Client: The target is a DUF1033 domain-containing protein: MYEVIYMKADYEPWWMFEDWEEMIRSRQSFHTIEEARSYLEQMLGDFRNQYEHEEMRKNCFYAFWTKTETVYCDGCDDDQQIYHGVILMKDGKPHRIFEQ
The starting minibinder is: SQQERQKEKRRRKRVAKQLLAALKSPQAEPKRIRFTFEKIVDLIGLMEADELVVLKAQLQQAAEEVKGQPHAKLKQDLIKEAMREADAARAAQ

Modelled complex:
């Protein structure tokens, strides 16, 4: 079972803090890696058109952001960057795009 | 720029706070504990020397706070390893 997860949080998806599942906005499941890759590539393409910045980690985590999209953090008395995160998963674990 | 560098430092400080809170949680299961340790090591690789001094002190305090908790031995062993990683990273700079 492969999944492509979209999350929106004030931290990058590769940290997967304890509340990361609460930040999930959408989740799509696939039987094959080929279907998951096709969906992932379409989503990445769309996000590249929407956001100014992109970073990838470990070939399974992607972060997209625009500098001005922030949220105020009372505890830090500062604005936090909002990240649009995309994660490729296999059987509930982060999965590198080019692995079976 | 110096402003971007300081912004990155503030961001790493917040990440460290979150990772330490997760590590100190009495509810944390061994898989979560090991995952959190791996992320602390990843973070150490991004930090500058002054940040590593602060993180090491926070790790020392966390080792005391987890005494008596479920999985305390595992947590303390991993915290000691993280402190060694912080020392090594600082020496490399």
């Amino acid at each position: 079972m492969y999944e492509v997860i979209y999350m929106k949080a004030d931290y990058e998806p590769w940290w997967m803090f304890e509340d990361w599942e609460e930040m999930i906005r959408s989740r799509q499941s696939f039987h094959t890696i080929e279907e998951a890759r096709s969906y992932l590539e379409q989503m990445l393409g769309d996000f590249r058109n929407q956001y100014e910045h992109e970073e990838m980690r470990k070939n399974c985590f992607y972060a997209f952001w625009t500098k001005t999209e922030t949220v105020y953090c009372d505890g830090c008395d500062d604005d936090q960057q909002i990240y649009h995160g995309v994660i490729l998963m296999k059987d509930g674990k982060p999965h590198r795009i080019f692995e079976q | 720029s110096q402003q971007e560098r300081q912004k990155e430092k503030r961001r790493r400080k917040r990440v460290a706070k979150q990772l330490l809170a997760a590590l100190k949680s009495p509810q944390a299961e061994p898989k979560r504990i090991r995952f959190t340790f791996e992320k602390i090591v990843d973070l150490i690789g991004l930090m500058e020397a002054d940040e590593l001094v602060v993180l090491k002190a926070q790790l020392q305090q966390a080792a005391e706070e987890v005494k008596g908790q479920p999985h305390a031995k595992l947590k303390q062993d991993l915290i000691k390893e993280a402190m060694r990683e912080a020392d090594a990273a600082r020496a490399a700079q």

Consultant: All structures and binding outcomes here are computed predictions, not measurements.

Client: Consider L19V in the binder's first helix, where leucine rests against target W15 and F17. Does it raise, lower, or preserve binding?

Consultant: It lowers predicted binding. The mutant has no reliable modelled placement, but valine may be too short to reach both rings.

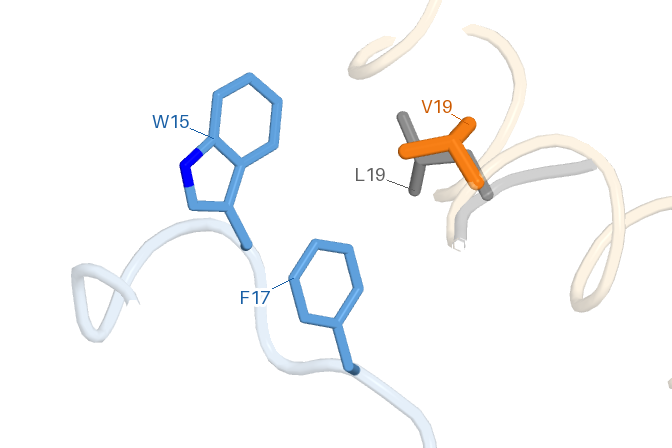
L19V beside target W15 and F17, with the old side chain gray, the new one orange and target residues blue. Throughout, dashed lines are the polar contacts of just the one model drawn; some don't hold up in repeat predictions, and the text doesn't count them.

Client: True or false: R10K with F35M would cost binding. R10 forms a salt bridge with target D78, and F35, in the second helix, touches target M16.

Consultant: False; predicted binding is retained, and the parent sequence stays. K10 keeps the bridge, M35 makes no lasting contact, and binder R11 loses its hydrogen bond to target Y83. Neither lost contact seems essential.

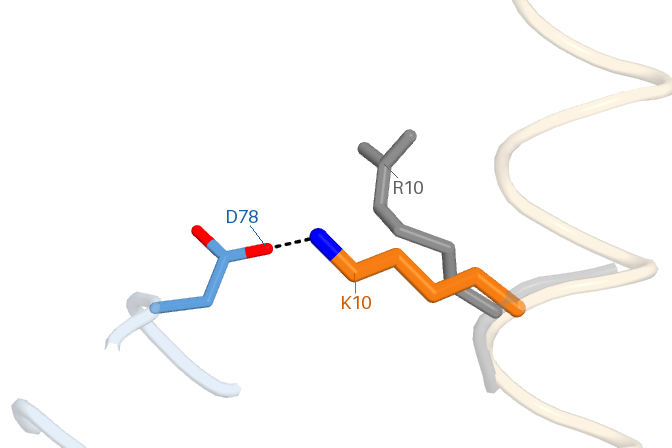
R10K beside target D78.

Client: Is L43D worth pursuing? This second-helix leucine lies against target W15.

Consultant: No, it is predicted to bind far worse. Its contacts are uncertain, but burying a charge against tryptophan is probably costly.

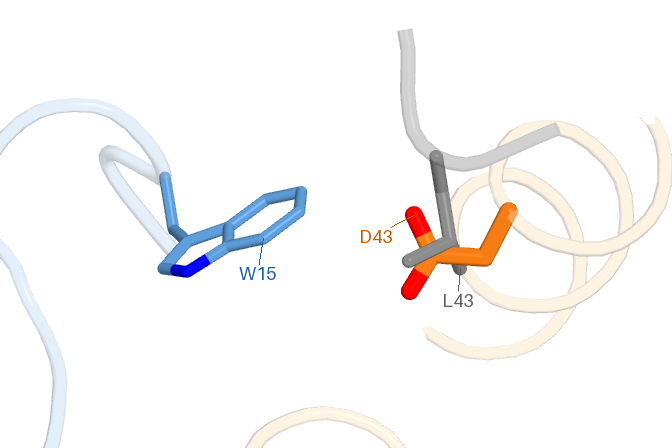
L43D beside target W15.

Client: Consider R11K with L19V. R11 pairs with target E12 and hydrogen-bonds to Y83, while L19 touches target W15 and F17. What happens to binding?

Consultant: Predicted binding falls, with no dependable docking. L19V already hurts alone, so lysine's effect is unclear.

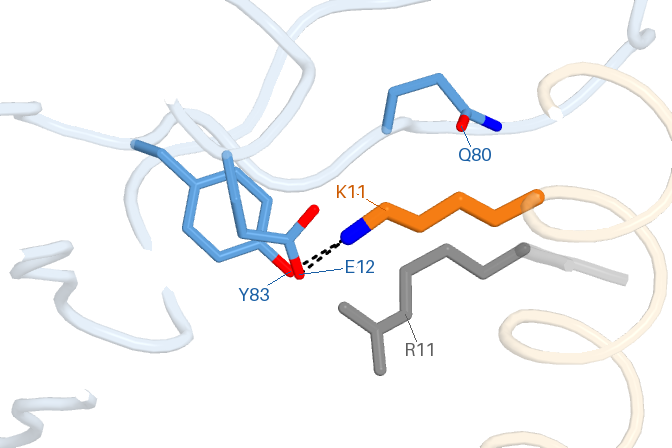
R11K beside target E12, Q80 and Y83.

Client: True or false: D42N with E48S would cost binding. D42 in the second helix pairs with target K58; the binder's loop residue E48 has no stable partner.

Consultant: True, much predicted binding is lost. The geometry is unresolved; losing the salt bridge is the likelier cause, though neither mutation is isolated.

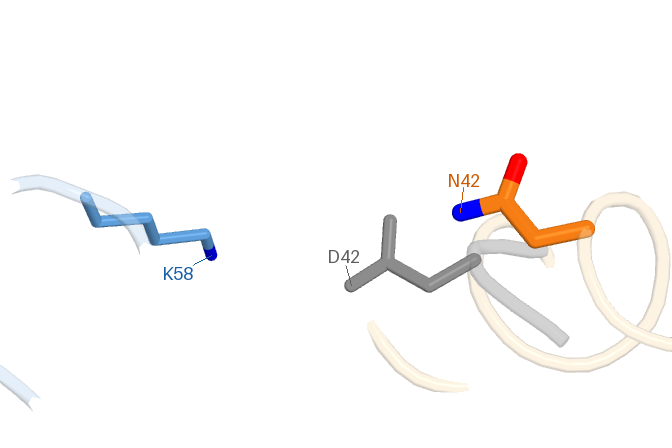
D42N beside target K58.

Client: Is Q18N worth pursuing? This first-helix glutamine leans on target F17.

Consultant: No, modelled binding is worse. No clear arrangement emerges, but asparagine, one carbon shorter, may miss the ring.

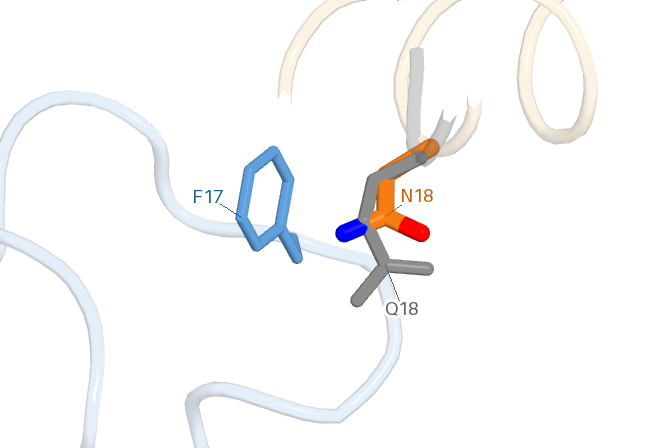
Q18N beside target F17.

Client: Consider V15Y, where a first-helix valine meets target W15 and F17. Does binding rise, fall or hold?

Consultant: It is predicted to fall. The binder's position is uncertain; tyrosine probably overfills a closely fitted space.

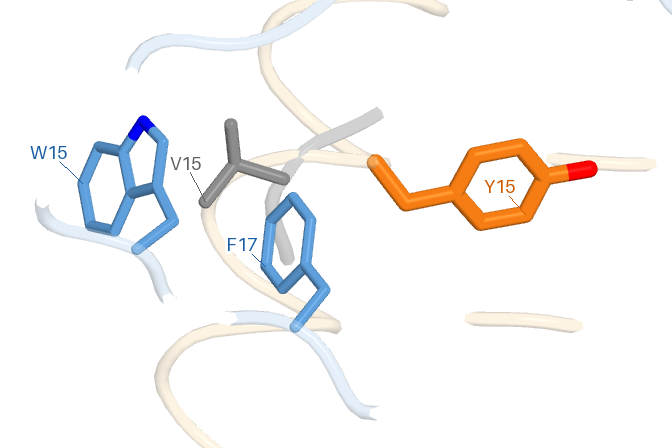
V15Y beside target W15 and F17.

Client: True or false: S25N, at a binder loop position without a lasting target contact, would cost binding.

Consultant: False; it gains predicted binding. N25 hydrogen-bonds to target E18, plausibly because the amide reaches farther than serine's hydroxyl. S25N joins the parent sequence.

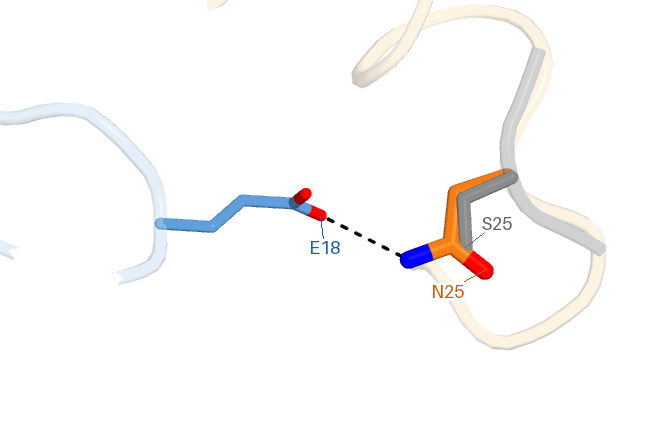
S25N beside target E18.

Client: Is R32I worth pursuing? This second-helix arginine hydrogen-bonds to the target's M16 backbone and lies along its E18.

Consultant: No, it is expected to bind worse. I32 holds neither contact, presumably for lack of reach and a side-chain hydrogen-bond donor.

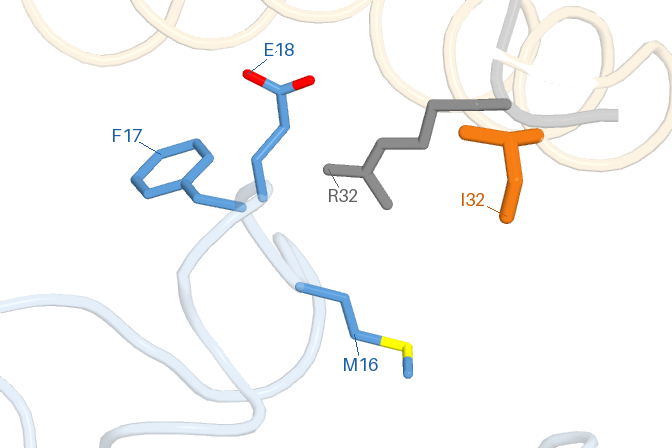
R32I beside target M16, F17 and E18.

Client: Consider V15A, at the valine against target W15 and F17. Does it raise, lower, or preserve binding?

Consultant: It sharply lowers predicted binding, leaving no trustworthy placement. Since tyrosine also loses, this spot seems to need an intermediate size.

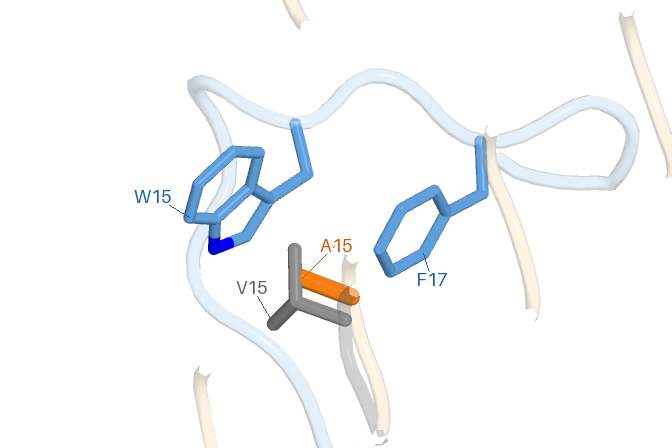
V15A beside target W15 and F17.

Client: True or false: R14V would cost binding. In the parent sequence, this first-helix arginine touches target C76 and Q80, hydrogen-bonding to the latter.

Consultant: True, and the computed loss is large. The new contacts are unknown, but a short, nonpolar side chain cannot supply that hydrogen bond, which likely matters.

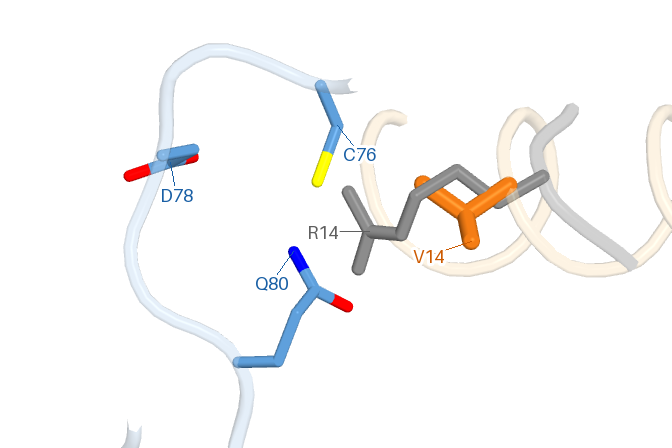
R14V beside target C76, D78 and Q80.

Client: Is Q27K with F35E worth pursuing? Q27, in the binder's loop, has no regular partner; F35 touches target M16.

Consultant: No, predicted binding is worse. Neither new residue engages the target steadily. Elsewhere, among other shifts, binder E4 gains a salt bridge to target K67 and binder R32 loses its backbone bond. Methionine is tolerated at 35, so charge beside target M16 may be the trouble, though Q27K could contribute.

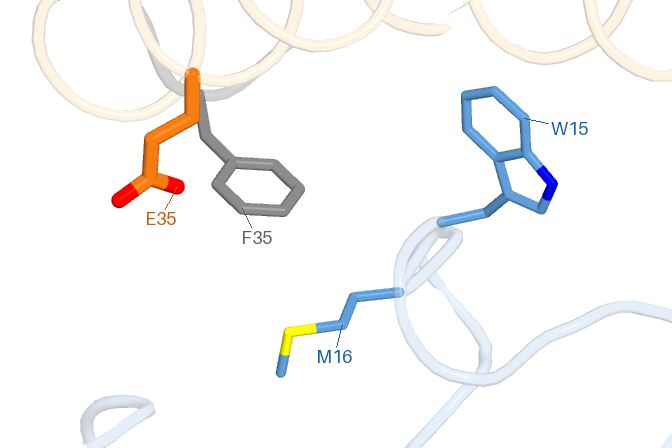
F35E beside target W15 and M16.

Client: Consider A22G with K39A. First-helix A22 touches target E18. Second-helix K39 hydrogen-bonds to the target's W14 backbone, touches its W15 and sits near its K58. How does binding respond?

Consultant: Predicted binding rises greatly, and both mutations enter the parent sequence. G22 only grazes target E18, which binder N25 now rests against. A39 still touches target W15, and binder L19 regains contact there. Relieving repulsion between the two lysines is a plausible reason, but the mutations' contributions cannot be separated.

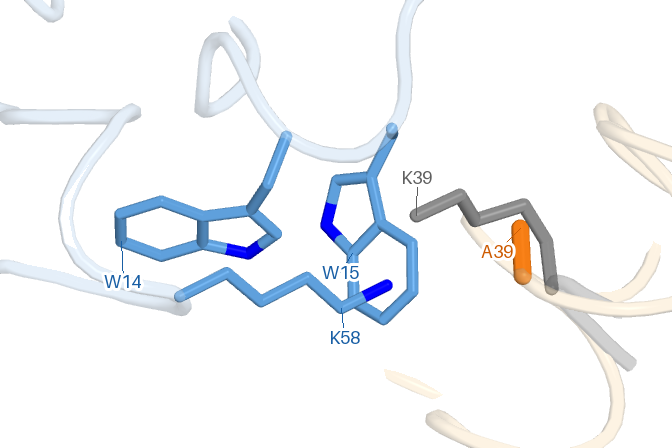
K39A beside target W14, W15 and K58.

Client: True or false: R11H would cost binding. This first-helix arginine currently pairs with target E12 and hydrogen-bonds to the target's D10 backbone.

Consultant: False; modelled binding improves, and the parent sequence takes R11H. Histidine both hydrogen-bonds to E12 and nestles against it, suggesting that a polar ring's fit matters more here than a full positive charge.

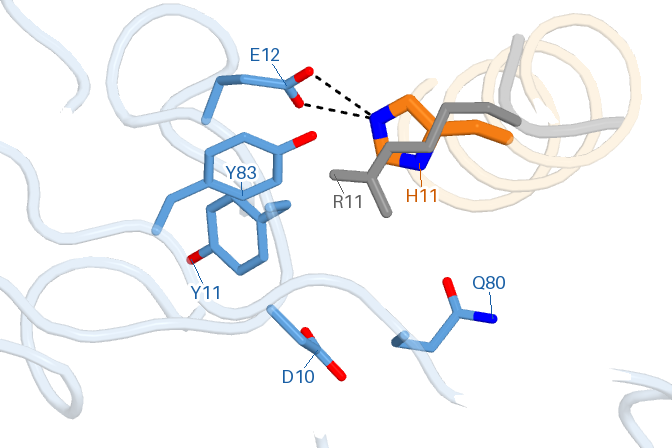
R11H beside target D10, Y11, E12, Q80 and Y83.

Client: Is H11P with Q18L worth pursuing? H11 bonds to target E12, and Q18 touches target F17.

Consultant: No, it is predicted to bind far worse. L18 still meets F17, but P11 loses hold of the target. Proline cannot make histidine's hydrogen bond and may distort the helix, making it the likelier, though unproven, culprit.

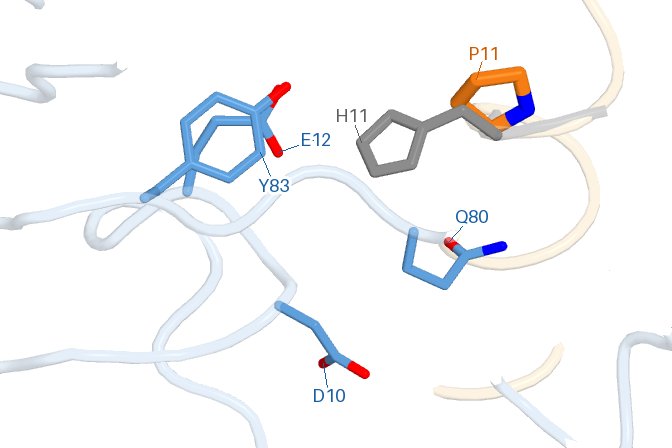
H11P beside target D10, E12, Q80 and Y83.

Client: Consider H11Y with R14K. H11 engages target E12, while R14 now forms a salt bridge with target D10 and hydrogen-bonds to its backbone and to target Q80. Does binding rise, fall or hold?

Consultant: It is predicted to hold, so the parent sequence stays. Tyrosine reproduces histidine's contacts and lysine keeps those polar bonds, so each apparently supplies similar chemistry.

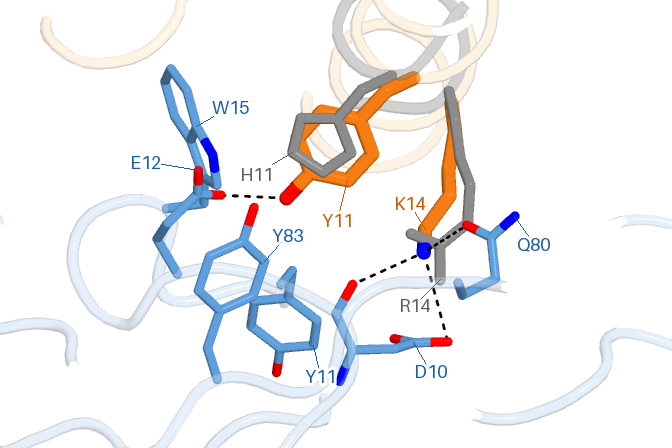
H11Y and R14K beside target D10, Y11, E12, W15, Q80 and Y83.

Client: True or false: R32L would cost binding. R32 still bonds to the target's M16 backbone and touches its E18.

Consultant: True, predicted binding drops steeply. Like isoleucine, leucine finds no stable contact, again suggesting a need for arginine's length and polar tip.

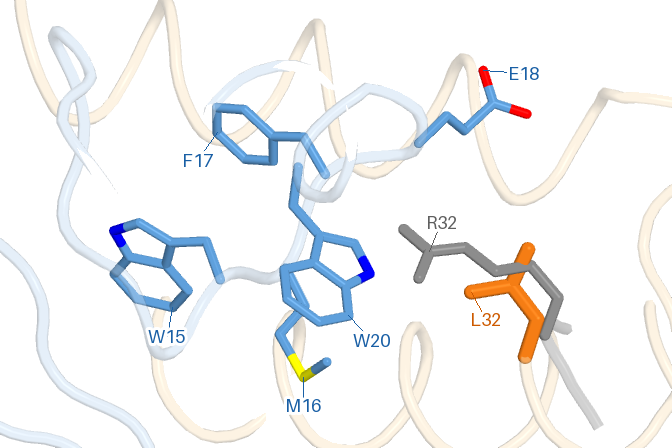
R32L beside target W15, M16, F17, E18 and W20.

Client: Is R10K alone worth pursuing? This first-helix arginine now only brushes target D78.

Consultant: Not for binding; the prediction is essentially unchanged, and R10 stays. K10 forms a salt bridge with D78, but the contacts don't explain why that brings no gain.

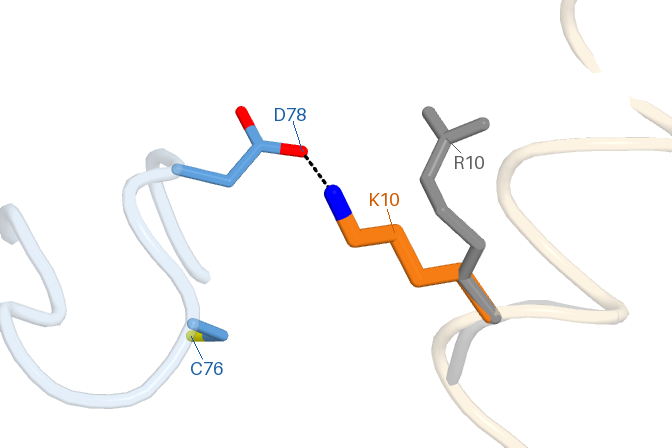
R10K beside target C76 and D78.

Client: Consider D42P, at the aspartate paired with target K58. Does it raise, lower, or preserve binding?

Consultant: It greatly lowers predicted binding. P42 loses the bridge and scarcely reaches target R57, while binder L46 leaves target W15. Lost charge and a disturbed helix probably both contribute.

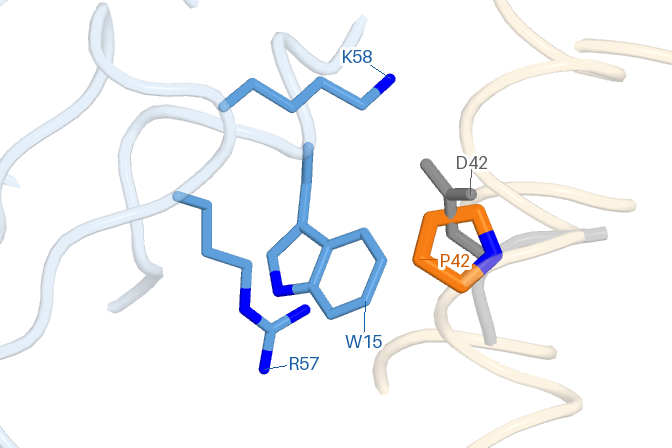
D42P beside target W15, R57 and K58.

Client: Which mutant ranks best overall?

Consultant: The one carrying R11H, A22G, S25N and K39A, which has a confidently modelled interface and is predicted to bind far better than the start: SQQERQKEKRHRKRVAKQLLAGLKNPQAEPKRIRFTFEAIVDLIGLMEADELVVLKAQLQQAAEEVKGQPHAKLKQDLIKEAMREADAARAAQ

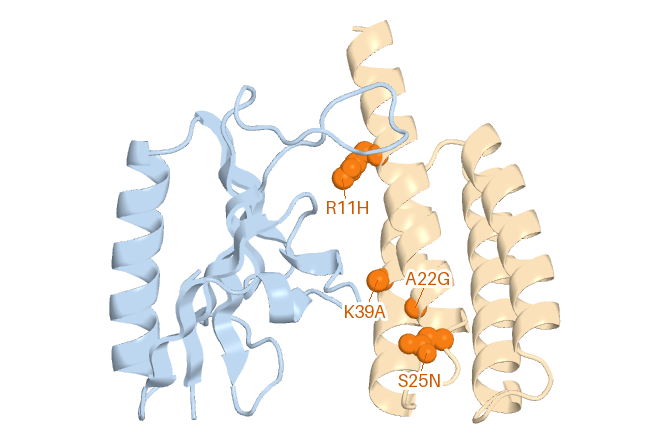
The final complex, with the target pale blue, the binder pale orange and side chains that differ from the start as orange spheres.

Client: What does this target want from a binder?

Consultant: The predictions favor close, mostly nonpolar packing around target W15 and F17, supplied by binder V15, Q18, L19, A39, L43 and L46. Position 15 appears to need valine's size, while 18 and 19 need their reach. Position 35, near target M16, seems to accept phenylalanine or methionine.

Around that patch, they favor polar partners on the binder: a hydrogen-bonding ring at 11 for target E12, a long positive side chain at 14 for target D10 and Q80, asparagine at 25 for target E18, arginine at 32 for the target's M16 backbone, and aspartate at 42 for target K58. Alanine is preferred to lysine at 39, at least alongside glycine at 22.

They disfavor negative charge at 43 and possibly 35, short nonpolar replacements at 14 or 32, and proline within the contacting helices.